# Mutating a nanobody against an Arm DNA-binding domain-containing protein

The target, an Arm DNA-binding domain-containing protein from Muribaculaceae: MSKSTLKIRFFLRRNHVYADGTCCIMTRITINGENTNFSSKLNVNPKLWDTKQGKVSGKSKVATELNGLMSDMESSIRQMYFDSTTVRDSRYSLKK

The starting nanobody, numbered sequentially along its chain: EVQLVESGGGLVQAGGSLRLSCVASGIDIEDQIIAWYRQPPGNERDWVATIIGHLTLYADSVKGRFTVSRDNAKNTLYLQMNSLEPEDTATYYCWDLQEKIWGQGTLVTVSS

Folding the sequences together gives this model.
């Protein structure tokens, strides 16, 4: 019985720097091993980016706001995925 | 500047079909995650379907009956709704997850 998987990760598009010195924060969505990348429509100074944690460093207003927006996006995708899966035993049992 | 406009709603008998359209402007839909939601009368807005990359995702209540697709040349997302039931009666909205905008909605009424 295969298990469906979802991974969501944020990273910077470092090969393009805007005039204000910021880079786009990208969202990588992996479902069952297949990757898709989307722009988060958020930009950040790359010096503030924590690559290992996939988030903006520190507790500044900018970091709090950007990390909050990223978390909201992740939660929306996870909820859609959760609602879509047919492999959940309790939900599957009830619908049969 | 960014707008989503739904159309194609109407009155249909149970068992019938409708195709909804969501036309985007100010963005290219191929770069977006745009989802279909619906709000039944007197109820909360519920997620229906979306496309992420090559994968289509559907709420359990519509699987096998609804198909989401997009036409990048027309910058349009579609929801093909088959085998409609009275419980599918709702205002249907599209929502852009990245831009955080809603369309104005299109009403679907399914009569028994």
């Amino acid at each position: 019985m295969s298990k469906s998987t979802l991974k969501i990760r944020f990273f910077l598009r470092r090969n393009h720097v805007y005039a204000d010195g910021t880079c786009c924060i990208m969202t990588r969505i992996t479902i069952n091993g297949e990757n898709t990348n989307f722009s988060s429509k958020l930009n950040v100074n790359p010096k503030l980016w924590d690559t290992k944690q996939g988030k903006v460093s520190g507790k500044s207003k900018v970091a709090t706001e950007l990390n909050g927006l990223m978390s909201d996006m992740e939660s929306s995708i996870r909820q859609m995925y959760f609602d879509s899966t047919t492999v959940r035993d309790s939900r599957y049992s009830l619908k049969k | 500047e960014v707008q989503l406009v739904e159309s194609g709603g109407g009155l249909v008998q149970a068992g019938g079909s409708l195709r909804l359209s969501c036309v985007a402007s100010g963005i290219d839909i191929e770069d977006q995650i745009i989802a279909w939601y619906r709000q039944p009368p007197g109820n909360e807005r519920d997620w229906v379907a979306t496309i992420i990359g090559h994968l289509t995702l559907y709420a359990d209540s519509v699987k096998g009956r609804f198909t989401v697709s997009r036409d990048n040349a027309k910058n349009t997302l579609y929801l093909q709704m088959n085998s409609l039931e009275p419980e599918d009666t709702a205002t249907y909205y599209c929502w852009d997850l990245q831009e955080k905008i809603w369309g104005q909605g299109t009403l679907v009424t399914v009569s028994s």

All structures and binding outcomes here were computed by a predictive model rather than measured.

## Candidate 1: W95H

The binder's Trp95, in CDR3, rested against Met80 on a target helix. Replacing it with histidine was predicted to be deleterious. His95 found no stable partner, and the binder's Leu97 moved from target Met73 to Met80. The smaller, more polar ring probably covered the greasy methionine less well.

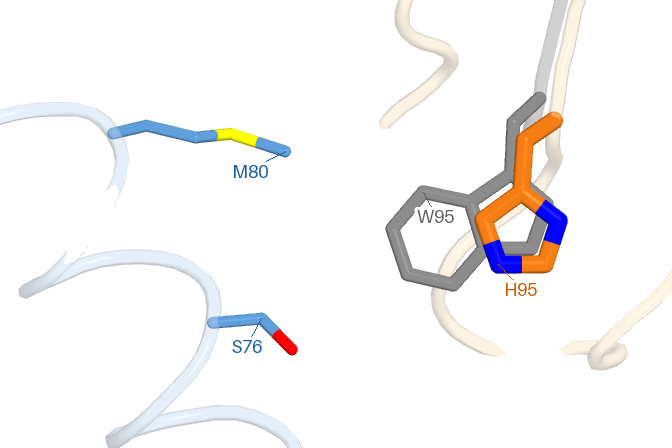
W95H near target Ser76 and Met80, with the old side chain in gray, the new one in orange and target residues in blue. The close-ups each come from a single predicted structure, whose polar contacts are dashed; a bond that most other predictions lack is treated as absent in the text.

## Candidate 2: D31S, I33V, I52V, L97T

In the starting binder, Asp31 grazed target Phe38, Ile33 lay against it, Ile52 touched Ile29 and Phe38, and Leu97 met Met73. Predicted affinity decreased when all four were shortened. Their partners largely remained, and Val52 added target Thr36, but the binder's Glu99 lost its salt bridge to target Lys41. No single mutation could be blamed.

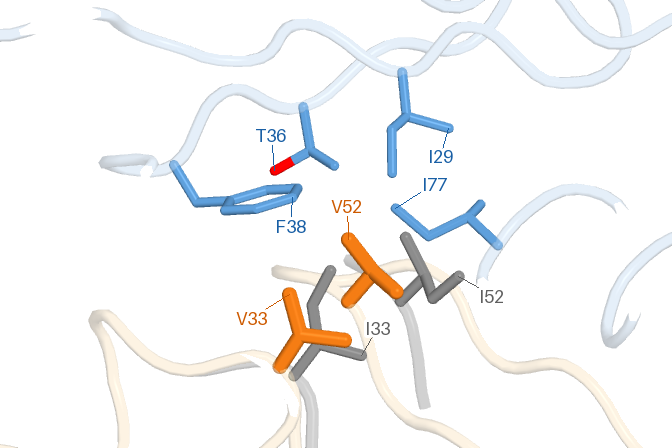
I52V and I33V beside target Ile29, Thr36, Phe38 and Ile77.

## Candidate 3: W95I

Here the binder's Trp95, the partner of target Met80, became isoleucine. The predicted effect was strongly negative, and the model could not place the nanobody reliably. Together with the histidine result, this suggested that neither a small ring nor hydrophobicity alone could replace tryptophan's broad, flat surface.

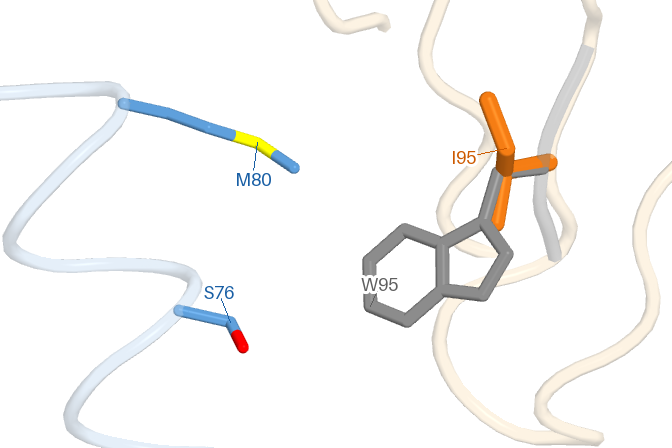
W95I laid onto the earlier design's pose, near target Ser76 and Met80.

## Candidate 4: D31K, Q32F, L57E

In CDR1, Asp31 brushed target Phe38 and Gln32 hydrogen-bonded to Lys41, while Leu57 in CDR2 leaned on target Ser84. This candidate was far inferior by the score, with no trustworthy bound arrangement. Putting a positive charge near target Lys41 and charging a packing residue were both plausible liabilities. The starting design remained the running best.

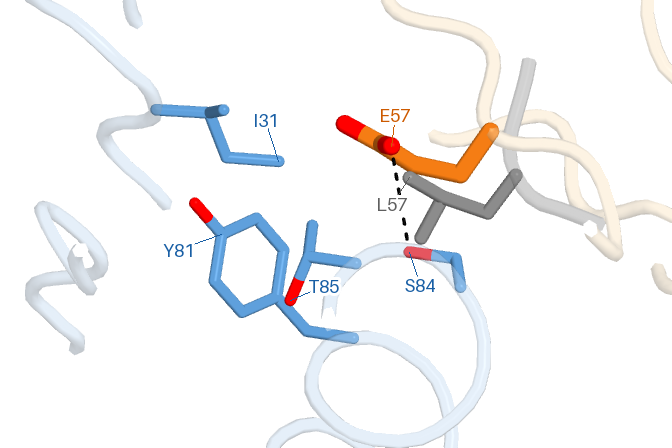
L57E with target Ile31, Tyr81, Ser84 and Thr85.

## Candidate 5: Q32H, I33L, K100R

The binder's Gln32 hydrogen-bonded to target Lys41, Ile33 sat on Phe38, and Lys100 only skimmed Leu69. Changing all three was predicted to be beneficial, making this the running best.

Leu33 now touched target Met80, and Arg100 settled against Leu69. His32 hardly reached Lys41, and the binder's Glu99 lost its salt bridge there. Better packing along the target's helical face may have outweighed those polar losses.

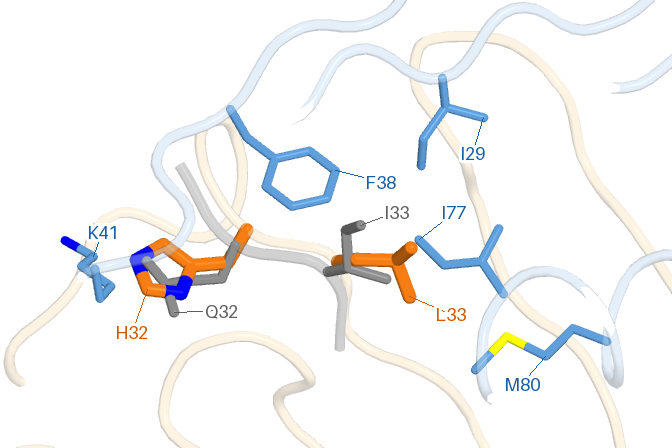
I33L and Q32H with target Ile29, Phe38, Lys41, Ile77 and Met80.

## Candidate 6: G53D, L57K, L97I

In the running best, Gly53 lay at the edge of target Thr36, Leu57 touched Ser84, and Leu97 nestled among Phe38, Met73 and Ile77. Predicted affinity decreased sharply with these mutations. No dependable pose emerged, leaving it unclear whether the new CDR2 charges or isoleucine's branching close to the backbone mattered more.

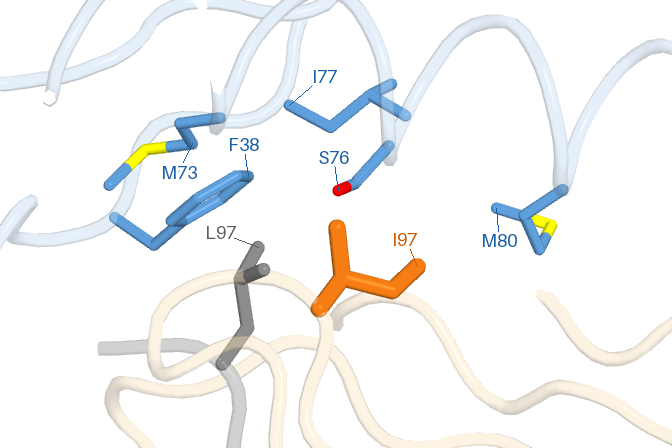
L97I among target Phe38, Met73, Ser76, Ile77 and Met80.

## Candidate 7: A35T, T50I, G53L

The binder's Ala35 and Thr50 both contacted target Met80, while Gly53 grazed Thr36. Enlarging all three had a negative predicted effect. Thr35 and Ile50 stayed on Met80, and Leu53 reached target Ile31, Glu34 and Thr36. However, the binder's Leu33 left Met80 and its Trp47 left Ser84, so the extra bulk may have displaced useful packing.

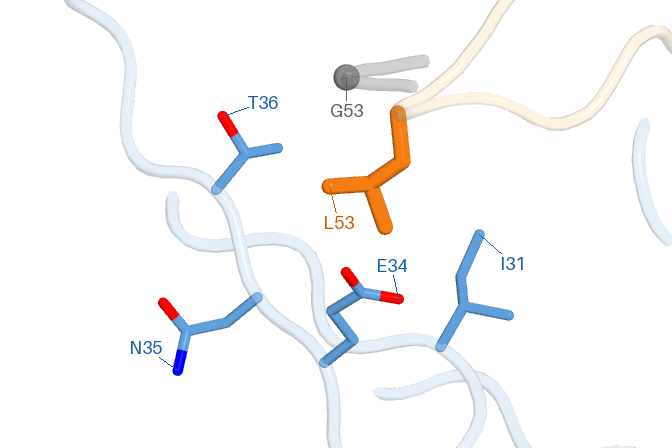
G53L beside target Ile31, Glu34, Asn35 and Thr36.

## Candidate 8: L33F, G53A, Q98V

The binder's Leu33 touched target Met80, and Gly53 brushed Thr36. Its Gln98 lay against target Phe38 and Lys41 and hydrogen-bonded to the backbone of Ser39. The combination was inferior by the score.

Phe33 spread across target Ile29, Phe38, Ile77 and Met80, while Ala53 stayed peripheral. Val98 touched target Ser40 and Lys41, but its side chain could not hydrogen-bond. That loss, or crowding from the new ring, could have been responsible.

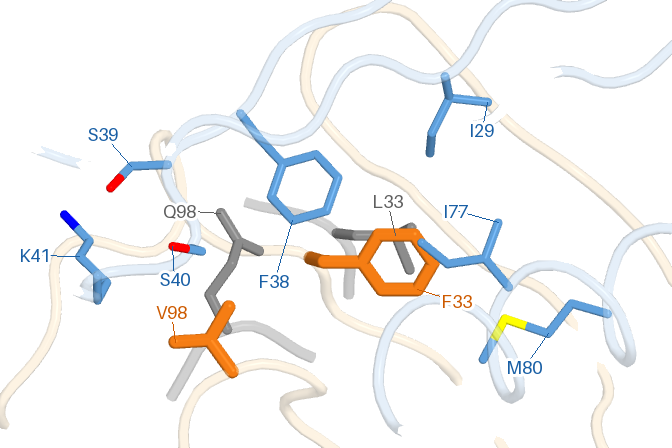
Q98V and L33F with target Ile29, Phe38, Ser39, Ser40, Lys41, Ile77 and Met80.

## Candidate 9: L33Y, L57F, Y58N, R100Y

The binder's Leu33, Leu57 and Arg100 rested on target Met80, Ser84 and Leu69, respectively, and Tyr58 skimmed Asp83 and Ser84. Swapping them was predicted to be highly deleterious. The binding pose became uncertain, perhaps because the interface could not accommodate several new aromatic rings at once.

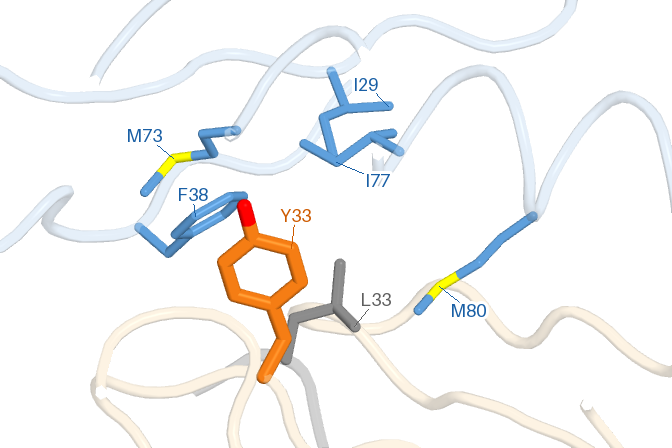
L33Y with target Ile29, Phe38, Met73, Ile77 and Met80.

## Candidate 10: I52V

The binder's Ile52, in CDR2, lay across the target's strand residues Ile29, Ile31 and Thr36. With one carbon trimmed away, predicted affinity increased, and this became the running best.

Val52 touched target Thr36 and Phe38. The binder's Leu33 gained Ile77 and its His54 hydrogen-bonded to Glu34, although its Ala35 and Tyr37 left Met80. The smaller side chain probably let CDR2 settle more comfortably against the strands. Candidate 2 had included the same mutation, but there its own effect could not be separated.

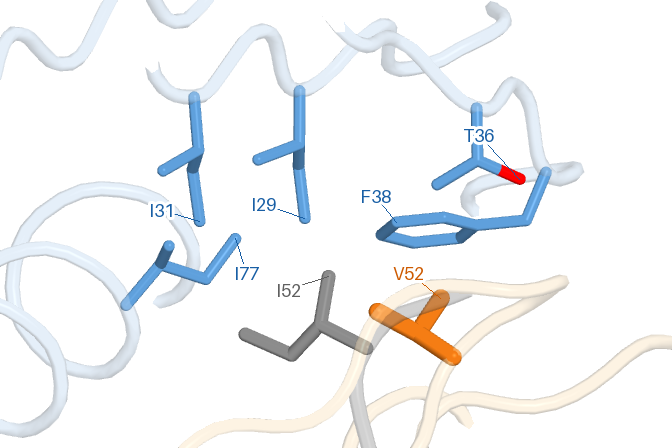
I52V with target Ile29, Ile31, Thr36, Phe38 and Ile77.

## Candidate 11: G53V, L55A, L97M

The binder's Gly53 grazed target Thr36, Leu55 pressed against it, and Leu97 touched Phe38, Met73 and Ile77. The predicted effect of this trio was strongly negative.

Val53 contacted a broad stretch of the target, including Ile29, Ile31 and Thr36, but Ala55 scarcely reached Ile31 and Met97 missed Phe38. The binder's Val52 also lost Phe38, and His54 lost its hydrogen bond. Reduced coverage of that target ring was one likely cost.

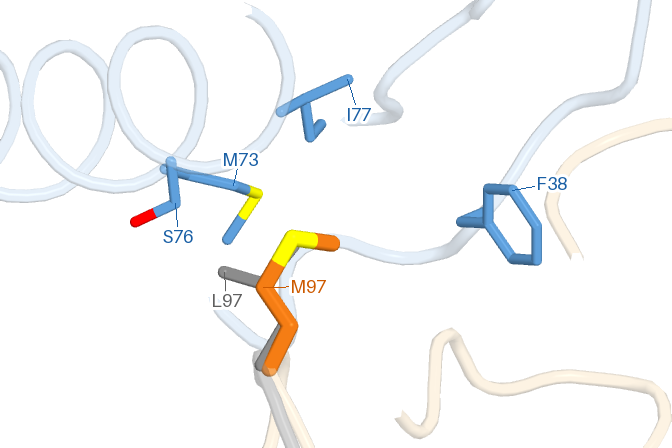
L97M beside target Phe38, Met73, Ser76 and Ile77.

## Candidate 12: Q98F

In CDR3, Gln98 lay along target Phe38, Ser40 and Lys41, hydrogen-bonding to the Ser39 backbone. Phenylalanine here was predicted to be deleterious. The ring touched target Thr27, Phe38, Ser39, Ser40 and Met73, but lacked the hydrogen bond. As with valine, nonpolar contact seemed a poor substitute for an amide paired with the target's backbone.

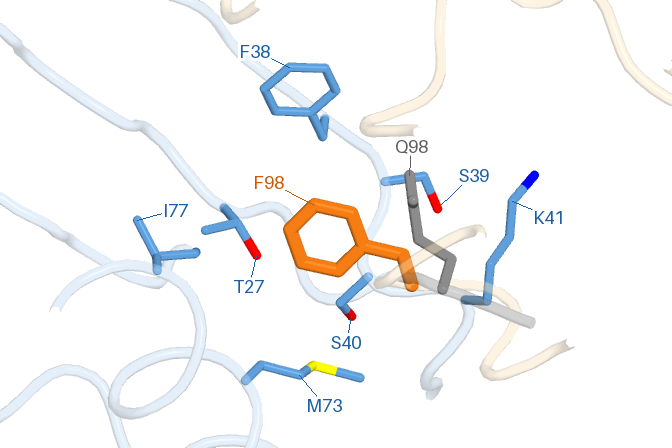
Q98F with target Thr27, Phe38, Ser39, Ser40, Lys41, Met73 and Ile77.

## Candidate 13: I29V, H32Y, G53E, A59G

The binder's Ile29 had no consistent target partner, while His32, Gly53 and Ala59 only brushed target Lys41, Thr36 and Asp83, respectively. This candidate was superior by the score and became the running best.

Tyr32 now lay against target Lys41, and the binder's neighboring Asp31 formed a salt bridge with it. Glu53 leaned on target Thr36, while Val29 and Gly59 gained nothing directly. A ring beside lysine's hydrocarbon stem and an acid at its tip offered a plausible explanation, though no mutation was tested alone.

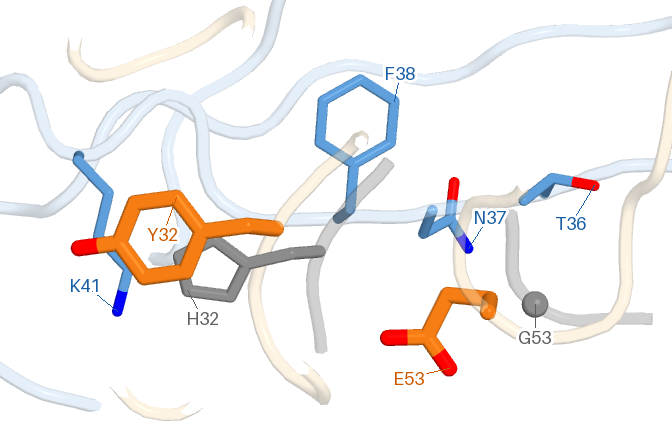
G53E and H32Y with target Thr36, Asn37, Phe38 and Lys41.

## Candidate 14: L33M, V52T, E53I, Y58N

The binder's Leu33 touched target Ile77 and Met80, Val52 met Phe38, Glu53 met Thr36, and Tyr58 skimmed Ser84. Predicted affinity decreased substantially.

The pose shifted, and Met33 traded target Met80 for Ile29 and Phe38. Thr52 lost steady contact, Ile53 and Asn58 made only glancing contacts, and the binder's Asp31 lost its salt bridge. A hydroxyl at position 52 may have suited the nonpolar surface poorly, but the shift obscured individual effects.

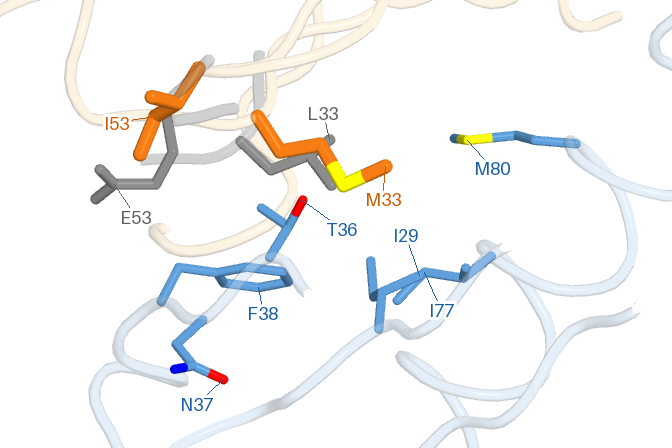
L33M and E53I with target Ile29, Thr36, Asn37, Phe38, Ile77 and Met80.

## Candidate 15: D31N, Y32N, Y58W, L97R

The binder's Asp31 and Tyr32 held target Lys41, Tyr58 grazed Ser84, and Leu97 sat among Phe38, Met73 and Ile77. These mutations were predicted to be severely deleterious, and no reliable complex emerged. Removing both lysine partners while putting a charge into a hydrophobic patch probably compounded the damage.

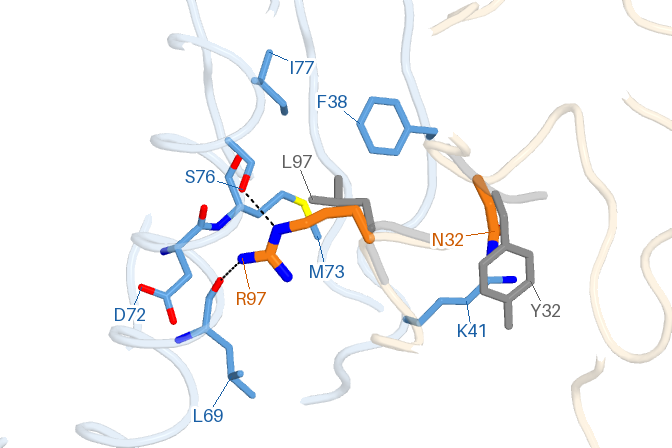
L97R and Y32N with target Phe38, Lys41, Leu69, Asp72, Met73, Ser76 and Ile77.

## Candidate 16: Q98F

In the updated running best, Gln98 still touched target Phe38, Ser40 and Lys41 and hydrogen-bonded to the Ser39 backbone. The predicted effect of phenylalanine was negative here too. Phe98 kept those neighbors and added target Met73, but the hydrogen bond vanished, as did the salt bridge from the binder's Asp31. The repeat strengthened the case for glutamine's amide.

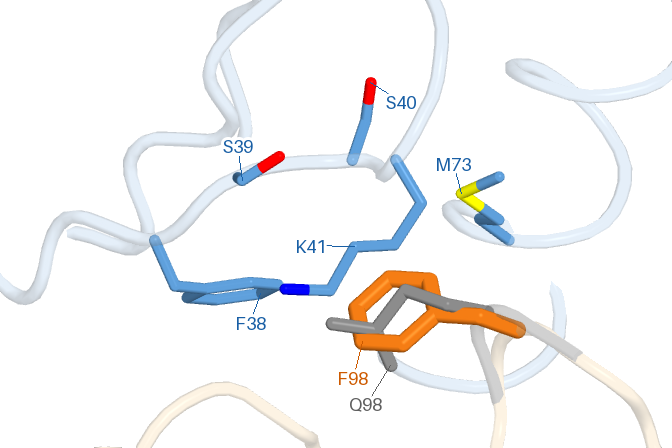
Q98F beside target Phe38, Ser39, Ser40, Lys41 and Met73.

## Candidate 17: L33Y

The binder's Leu33 rested on target Ile77 and Met80. Tyrosine, introduced alone, was inferior by the score. It added target Ile29 and Phe38, but the binder's Thr50 left Met80 and its Arg100 left Leu69. The larger ring may have disturbed the surrounding fit, consistent with the earlier candidates that had an aromatic residue here.

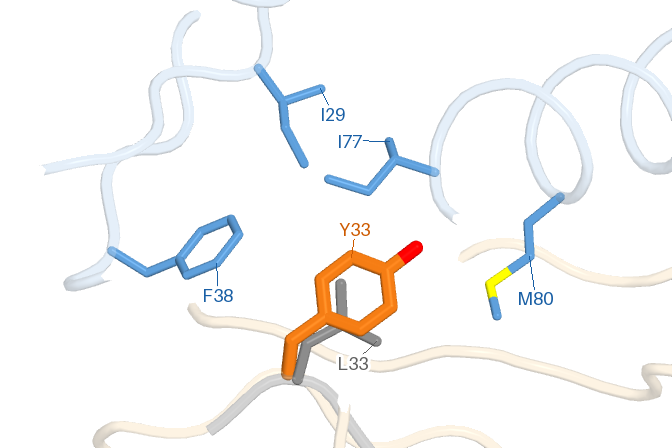
L33Y with target Ile29, Phe38, Ile77 and Met80.

## The final design

Candidate 13 was the overall best, far superior to the start by the score and with a confidently modelled interface. It carried I29V, Q32Y, I33L, I52V, G53E, A59G and K100R.

Its sequence: EVQLVESGGGLVQAGGSLRLSCVASGIDVEDYLIAWYRQPPGNERDWVATIVEHLTLYGDSVKGRFTVSRDNAKNTLYLQMNSLEPEDTATYYCWDLQERIWGQGTLVTVSS

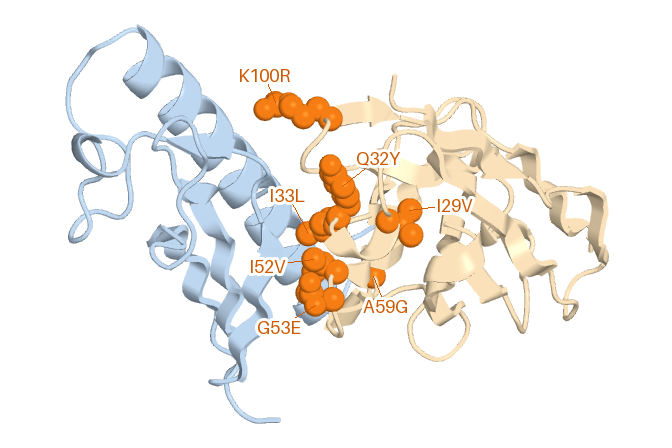
The whole final complex, with the target in pale blue, the binder in pale orange and side chains that differ from the start as orange spheres.

## What the predictions favored

The predictions favored well-fitted hydrophobic cover for the target's Phe38, Met73, Ile77 and Met80. The binder's Trp95 lay on Met80, supported by Trp47, Thr50 and Leu33, while Leu97 spanned Phe38, Met73 and Ile77. On the target's strands, the binder's compact Val52 and neighboring Leu55 supplied nonpolar packing, with Glu53 against Thr36. Single mutations most directly supported tryptophan at 95, glutamine at 98, valine over isoleucine at 52 and leucine over tyrosine at 33.

Around that core, the preferred design had specific polar partners. The binder's Gln98 and Lys63 hydrogen-bonded to the backbones of target Ser39 and Ser84, respectively. Its Asp31 and Tyr32 engaged target Lys41, while Arg100 lay against Leu69 and formed a salt bridge with Asp72.

The predictions disfavored shrinking the binder's Trp95, replacing Gln98 with a nonpolar residue and putting an aromatic ring at 33. Every candidate that changed Leu57 or Leu97 also fared worse, though always alongside other mutations. Bulk that touched more of the target was a poor trade when existing packing or hydrogen bonds were lost.